# Nanobody design against an Acidiferrobacter MazF family protein

A histidine at the end of a strand, just before a short helix, marks this site on the MazF family transcriptional regulator from Acidiferrobacter sp. SPIII_3. All structures and binding outcomes here are computed, and none comes from an experiment.

Target sequence: MGAPAVGAVVLIPFPFSDLSGTKKRPALVLADVGRGDWVCAQITSNPYGDPVAVTLTEGDCVGGSLARTSYIRPGKLFTAHETLFVRVAASVREAILARVRHAVMALVQTGRLPVS

Starting nanobody: QVQLQESGGGLVQAGGSLRLSCAASRSISDLYSMNWYRQPPGMQRELVATIYREGSIKYADSVKGRFTISRDRARNTVYLQMNSLKPEDTGVYYCNAVLMGPGGLNTFSYWGQGTQVTVSS

Numbering runs sequentially along each chain and follows no antibody scheme. In the starting model, that histidine, target H81, meets binder Y37, N96, V98 and T107. The binder's CDR1 and CDR2 loops cover target T83 in the helix, while CDR3 pairs with the target strand at T79 and reaches L84.

Mutant 1 is K58F+Y59W+T107Y. Binder K58 rests on target M1, which Y59 grazes, and T107 hydrogen-bonds to the target backbone at T79 and H81 while touching A80 and L84. Predicted affinity is lower than for the start. No reliable pose emerges. Tyrosine may crowd the strand, but the changes cannot be separated.

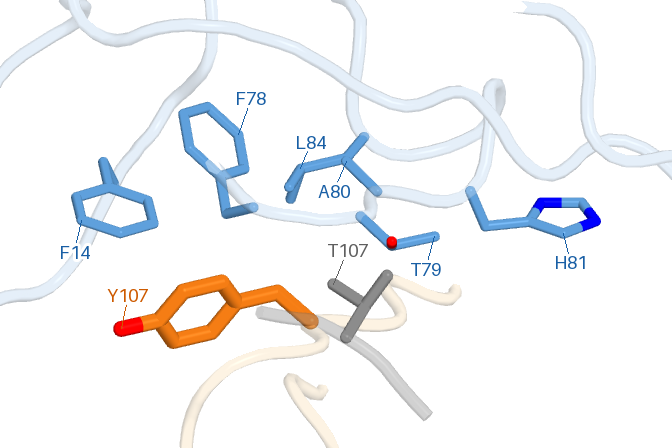
Binder T107Y beside target T79, A80, H81 and L84, with the old side chain gray, the new one orange and target residues blue. The close-ups each come from a single predicted structure, whose polar contacts are dashed; some don't hold up in repeat predictions, and the text doesn't count them.

Mutant 2 makes M100L+G101V+L105P in CDR3. M100 lies against target L84, G101 has no lasting partner, and L105 brushes target Q42, F78 and T79. The combination is expected to enhance affinity and becomes the best design so far. L100 adds target P15, P105 settles on target F78 and V101 stays free, while binder S109 loses its hydrogen bond to target D37. Proline may steady the loop, though its contribution is not isolated.

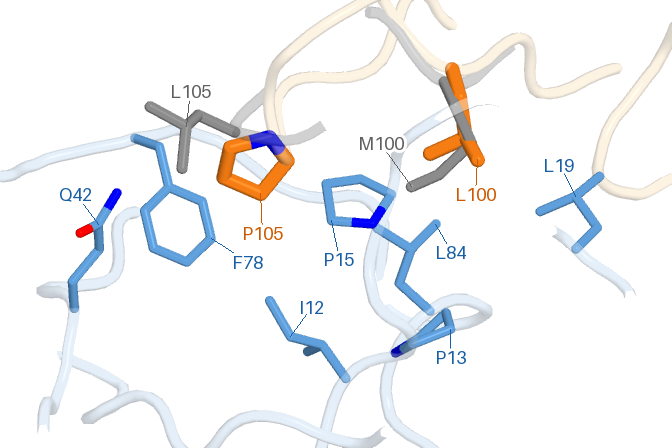
Binder L105P and M100L near target P15, Q42, F78 and L84.

Mutant 3 adds Y52F+L100E to that design. Y52 in CDR2 contacts target T83 and hydrogen-bonds to its backbone, and L100 touches target P15 and L84. By the model, this mutant is far less likely to bind. Its placement is uncertain, but a carboxylate among nonpolar side chains is plausibly costly, as losing the tyrosine hydroxyl may be.

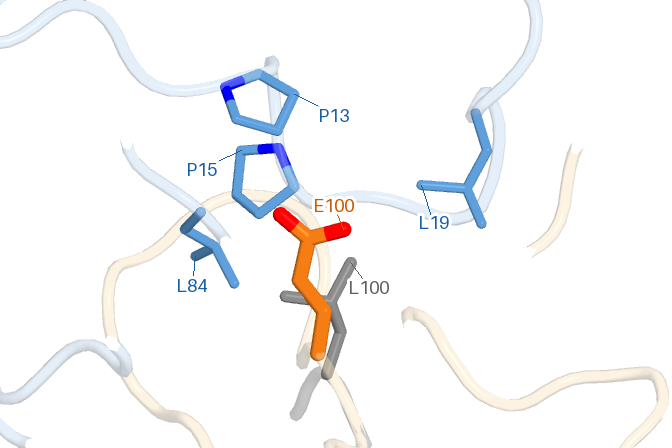
Binder L100E laid onto the earlier pose, near target P13, P15 and L84.

Mutant 4, Y52F+L100R, alters the same contacts with target T83, P15 and L84. It is computed to be unfavorable. F52 still touches T83 without the hydrogen bond, while R100 keeps leucine's contacts and bonds to the target P13 backbone. Since mutant 3 shares Y52F, arginine appears less costly than glutamate, perhaps because its long stem can still pack.

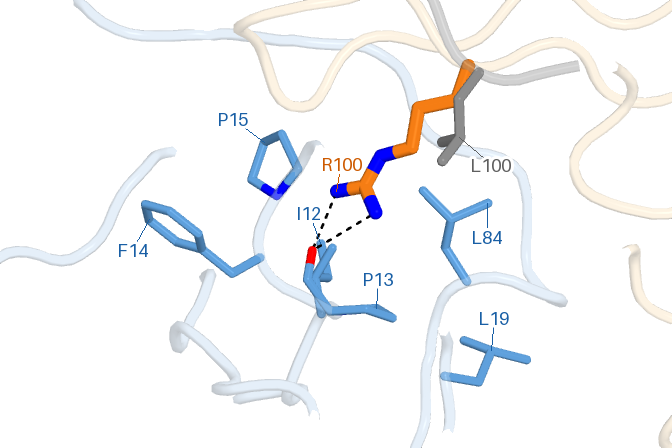
Binder L100R with target P13, P15 and L84.

Mutant 5 is T107S, removing a methyl group from a CDR3 residue that bonds to the target backbone at T79 and H81 and touches L84. The change is predicted to be tolerated, without gain, and is not kept. S107 retains only the L84 contact, while binder G103 gains backbone hydrogen bonds to target P15 and F16, possibly offsetting the loss.

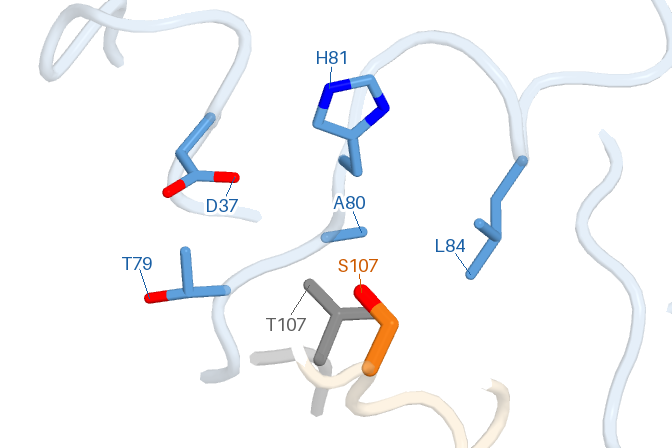
Binder T107S alongside target T79, H81 and L84.

Mutant 6 combines R53Q+Y59I+V98H. In CDR2, R53 leans on target L19 and Y59 skims M1. In CDR3, V98 sits against target H81. Predicted affinity is much lower, and the model finds no dependable arrangement. Histidine may be too bulky beside H81, though the other changes could contribute.

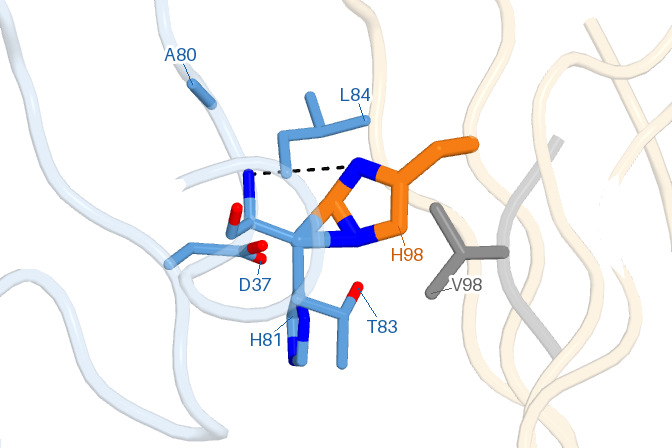
Binder V98H among target D37, H81 and L84.

Mutant 7 carries N96D+G103I+G104N in CDR3. N96 hydrogen-bonds to target H81, G103 makes no consistent contact, and G104 grazes target P15. Together they are predicted to be severely damaging. With the pose unresolved, losing the amide donor and restricting a glycine-rich turn are both possible causes.

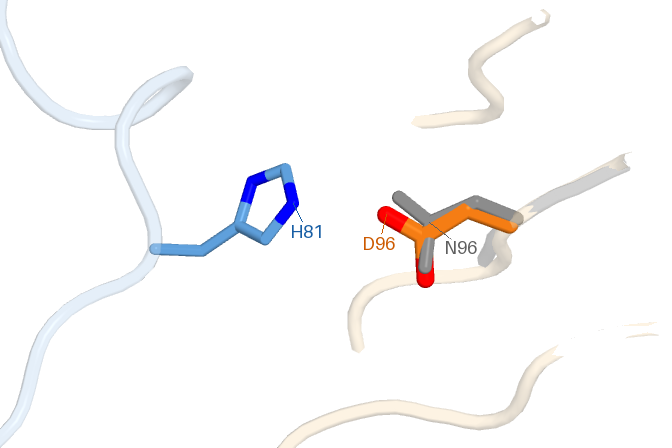
Binder N96D overlaid on the earlier pose, beside target H81.

Mutant 8, V98T, puts a hydroxyl on the binder side chain lying against target H81. This is expected to reduce affinity sharply, and no trustworthy complex results. Threonine is nearly valine's size, so the loss suggests that this position needs a nonpolar surface.

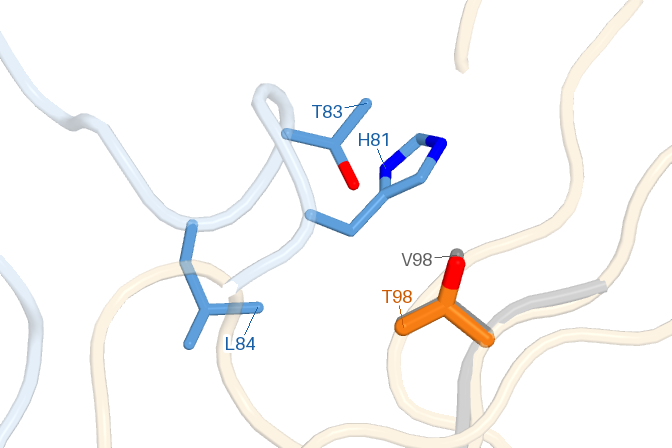
Binder V98T placed on the earlier pose, with target H81, T83 and L84.

Mutant 9, L100M, restores methionine where binder leucine touches target P15 and L84. Predicted affinity is about the same, and leucine stays. Methionine keeps both contacts and adds target P13. Either hydrophobic residue seems to serve, which points to G101V or L105P as the source of mutant 2's gain.

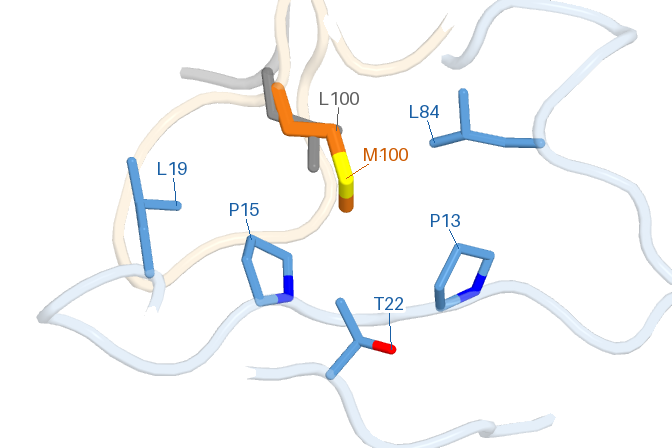
Binder L100M near target P13, P15 and L84.

Mutant 10 makes Y52S+K58R in CDR2, where Y52 touches and hydrogen-bonds to target T83 and K58 meets target M1. The pair is computed to be strongly unfavorable. No clear pose is available. Serine may leave T83 uncovered, but arginine's effect is unknown.

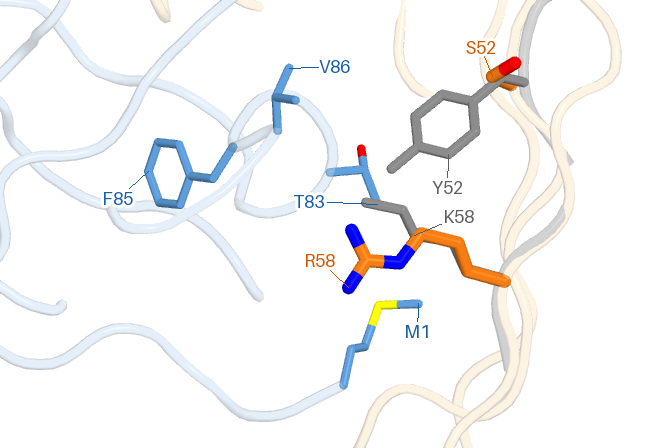
Binder Y52S and K58R on the earlier pose, with target M1 and T83.

Mutant 11 is S33K+Y52I. Both original binder residues, in CDR1 and CDR2 respectively, hydrogen-bond to target T83. The model rates binding much less likely and cannot settle on a placement. Both bonds are probably lost, and lysine may not fit in serine's space.

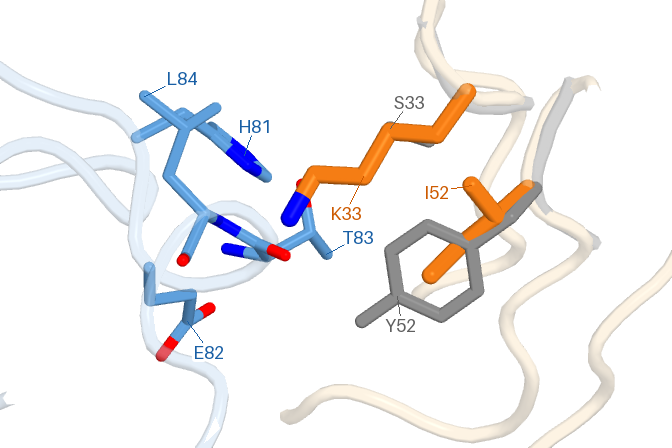
Binder Y52I and S33K superimposed on the earlier pose, around target E82, T83 and L84.

Mutant 12, N106G, removes a CDR3 side chain that hydrogen-bonds to the backbone of target T79. It is predicted to be advantageous and is carried forward. G106 only brushes the target, binder P105 gains target Q42, and binder L100 leaves target L84. Glycine may let the loop bend more comfortably after proline, outweighing the lost bond.

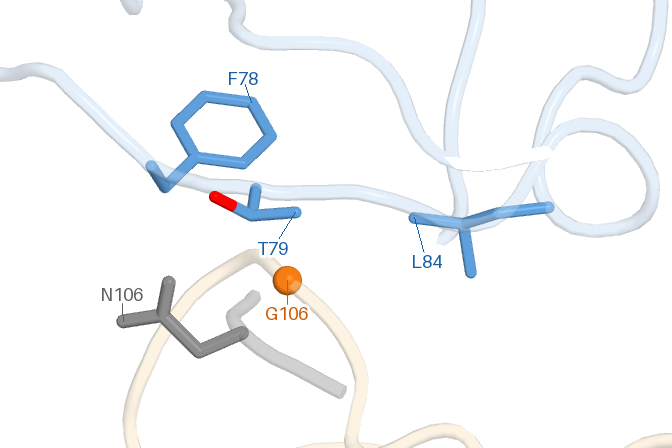
Binder N106G beside target F78, T79 and L84.

Mutant 13 brings together Y32P+V98I+S109E. Y32 in CDR1 covers target P13 and L84, V98 meets target H81, and S109 lightly touches target D37 and H81. Predicted affinity falls far below that of the best design so far, with no credible pose. Loss of the ring, crowding at H81 and repulsion from D37 are all candidate reasons.

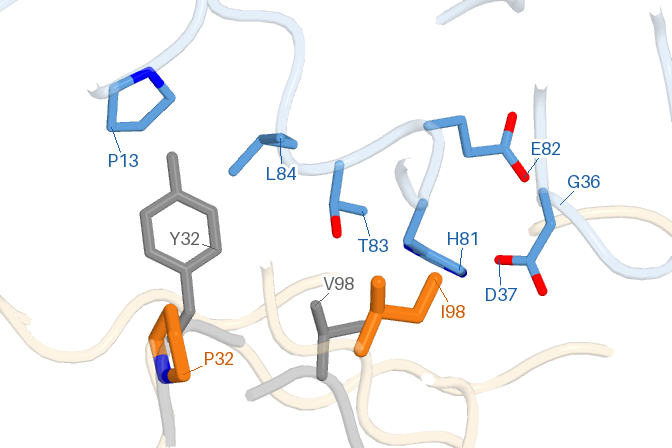
Binder Y32P and V98I laid onto the earlier pose, near target P13, H81 and L84.

Mutant 14, R53D, reverses the charge of a CDR2 residue that now only skims target L19. The change is expected to reduce affinity. Aspartate makes the same marginal contact, so the contacts do not explain the result.

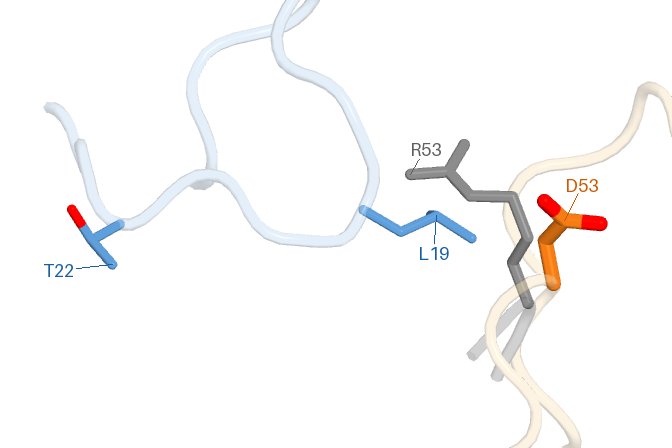
Binder R53D with target L19 and T22.

Mutant 15 is N35R+V98A. N35 in CDR1 lies just within reach of target H81 and T83, and V98 rests on H81. These changes are predicted to be highly damaging. The geometry is uncertain, but arginine could crowd the interface and alanine could leave a gap.

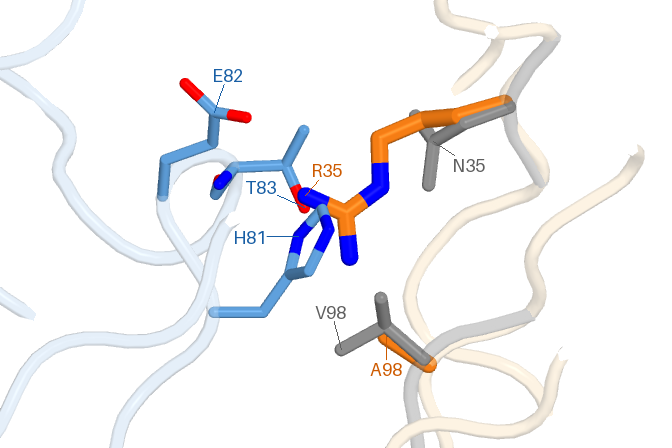
Binder N35R and V98A on the earlier pose, facing target H81, E82 and T83.

Mutant 16 pairs Y32W+T107S. Binder Y32 contacts target P13 and L84, while T107 bonds to the target backbone at T79 and H81 and touches H81 and L84. Predicted affinity is much higher, and both changes are kept. W32 holds tyrosine's contacts, adds target T83 and bonds to its backbone, as binder Y52 ceases to do. S107 keeps the strand bonds. Binder L100 gains target P13 and L84, and S109 regains its bond to target D37. Because T107S was neutral in an earlier background, the larger indole ring probably supplies most of the gain.

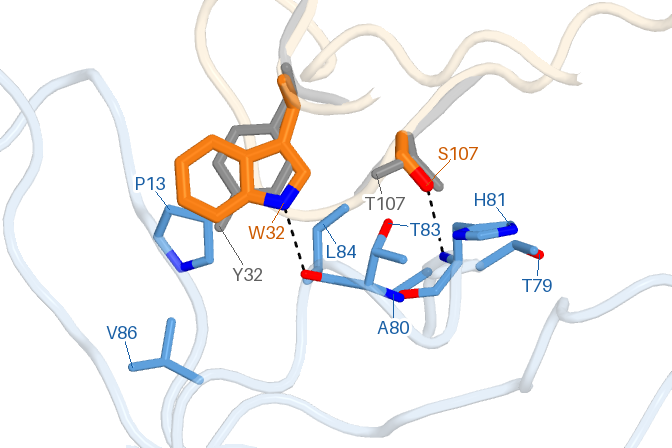
Binder T107S and Y32W with target P13, T79, H81, T83 and L84.

Mutant 17, W32Q, replaces the binder ring spanning target P13, T83 and L84. By the model, it is less likely to bind than mutant 16. Q32 touches only L84. Binder Y52 recovers its T83 bond and V98 reaches L84, but binder L47 and L100 lose target E82 and P13, respectively. This supports a role for tryptophan's broad surface.

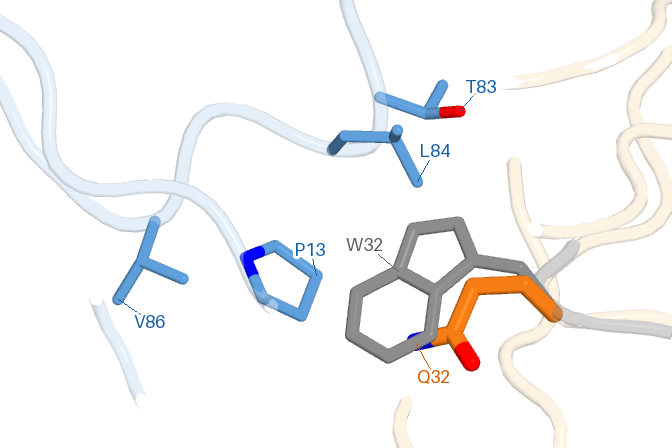
Binder W32Q near target P13, T83 and L84.

The best design overall is mutant 16, which carries Y32W+M100L+G101V+L105P+N106G+T107S. Its interface is modelled with confidence, and its predicted affinity is far higher than that of the start.

Final sequence: QVQLQESGGGLVQAGGSLRLSCAASRSISDLWSMNWYRQPPGMQRELVATIYREGSIKYADSVKGRFTISRDRARNTVYLQMNSLKPEDTGVYYCNAVLLVPGGPGSFSYWGQGTQVTVSS

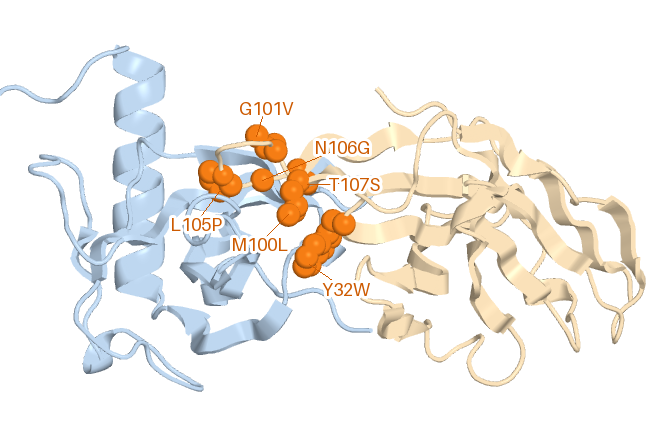
The whole final complex, with the target pale blue, the binder pale orange and side chains that differ from the start as orange spheres.

The predictions favor a binder that fits closely around target H81, with hydrogen bonds from Y37 and N96 and a compact, nonpolar V98. Every mutant altering V98 fares much worse, although only threonine is tested alone. Over target P13, T83 and L84, they favor tryptophan at binder position 32 and leucine or methionine at 100. A small, hydrogen-bonding S33 and tyrosine at 52 appear worth keeping beside target T83, on evidence from combined changes.

Along the target strand at F78 and T79, the favored CDR3 has proline at 105, glycine at 106 and a small serine or threonine at 107 that permits backbone pairing. The predictions argue against polarity at binder position 98, glutamine at 32 and aspartate at 53. Less directly, they also discourage charge at 100 and bulky side chains at 33, 35 or 107.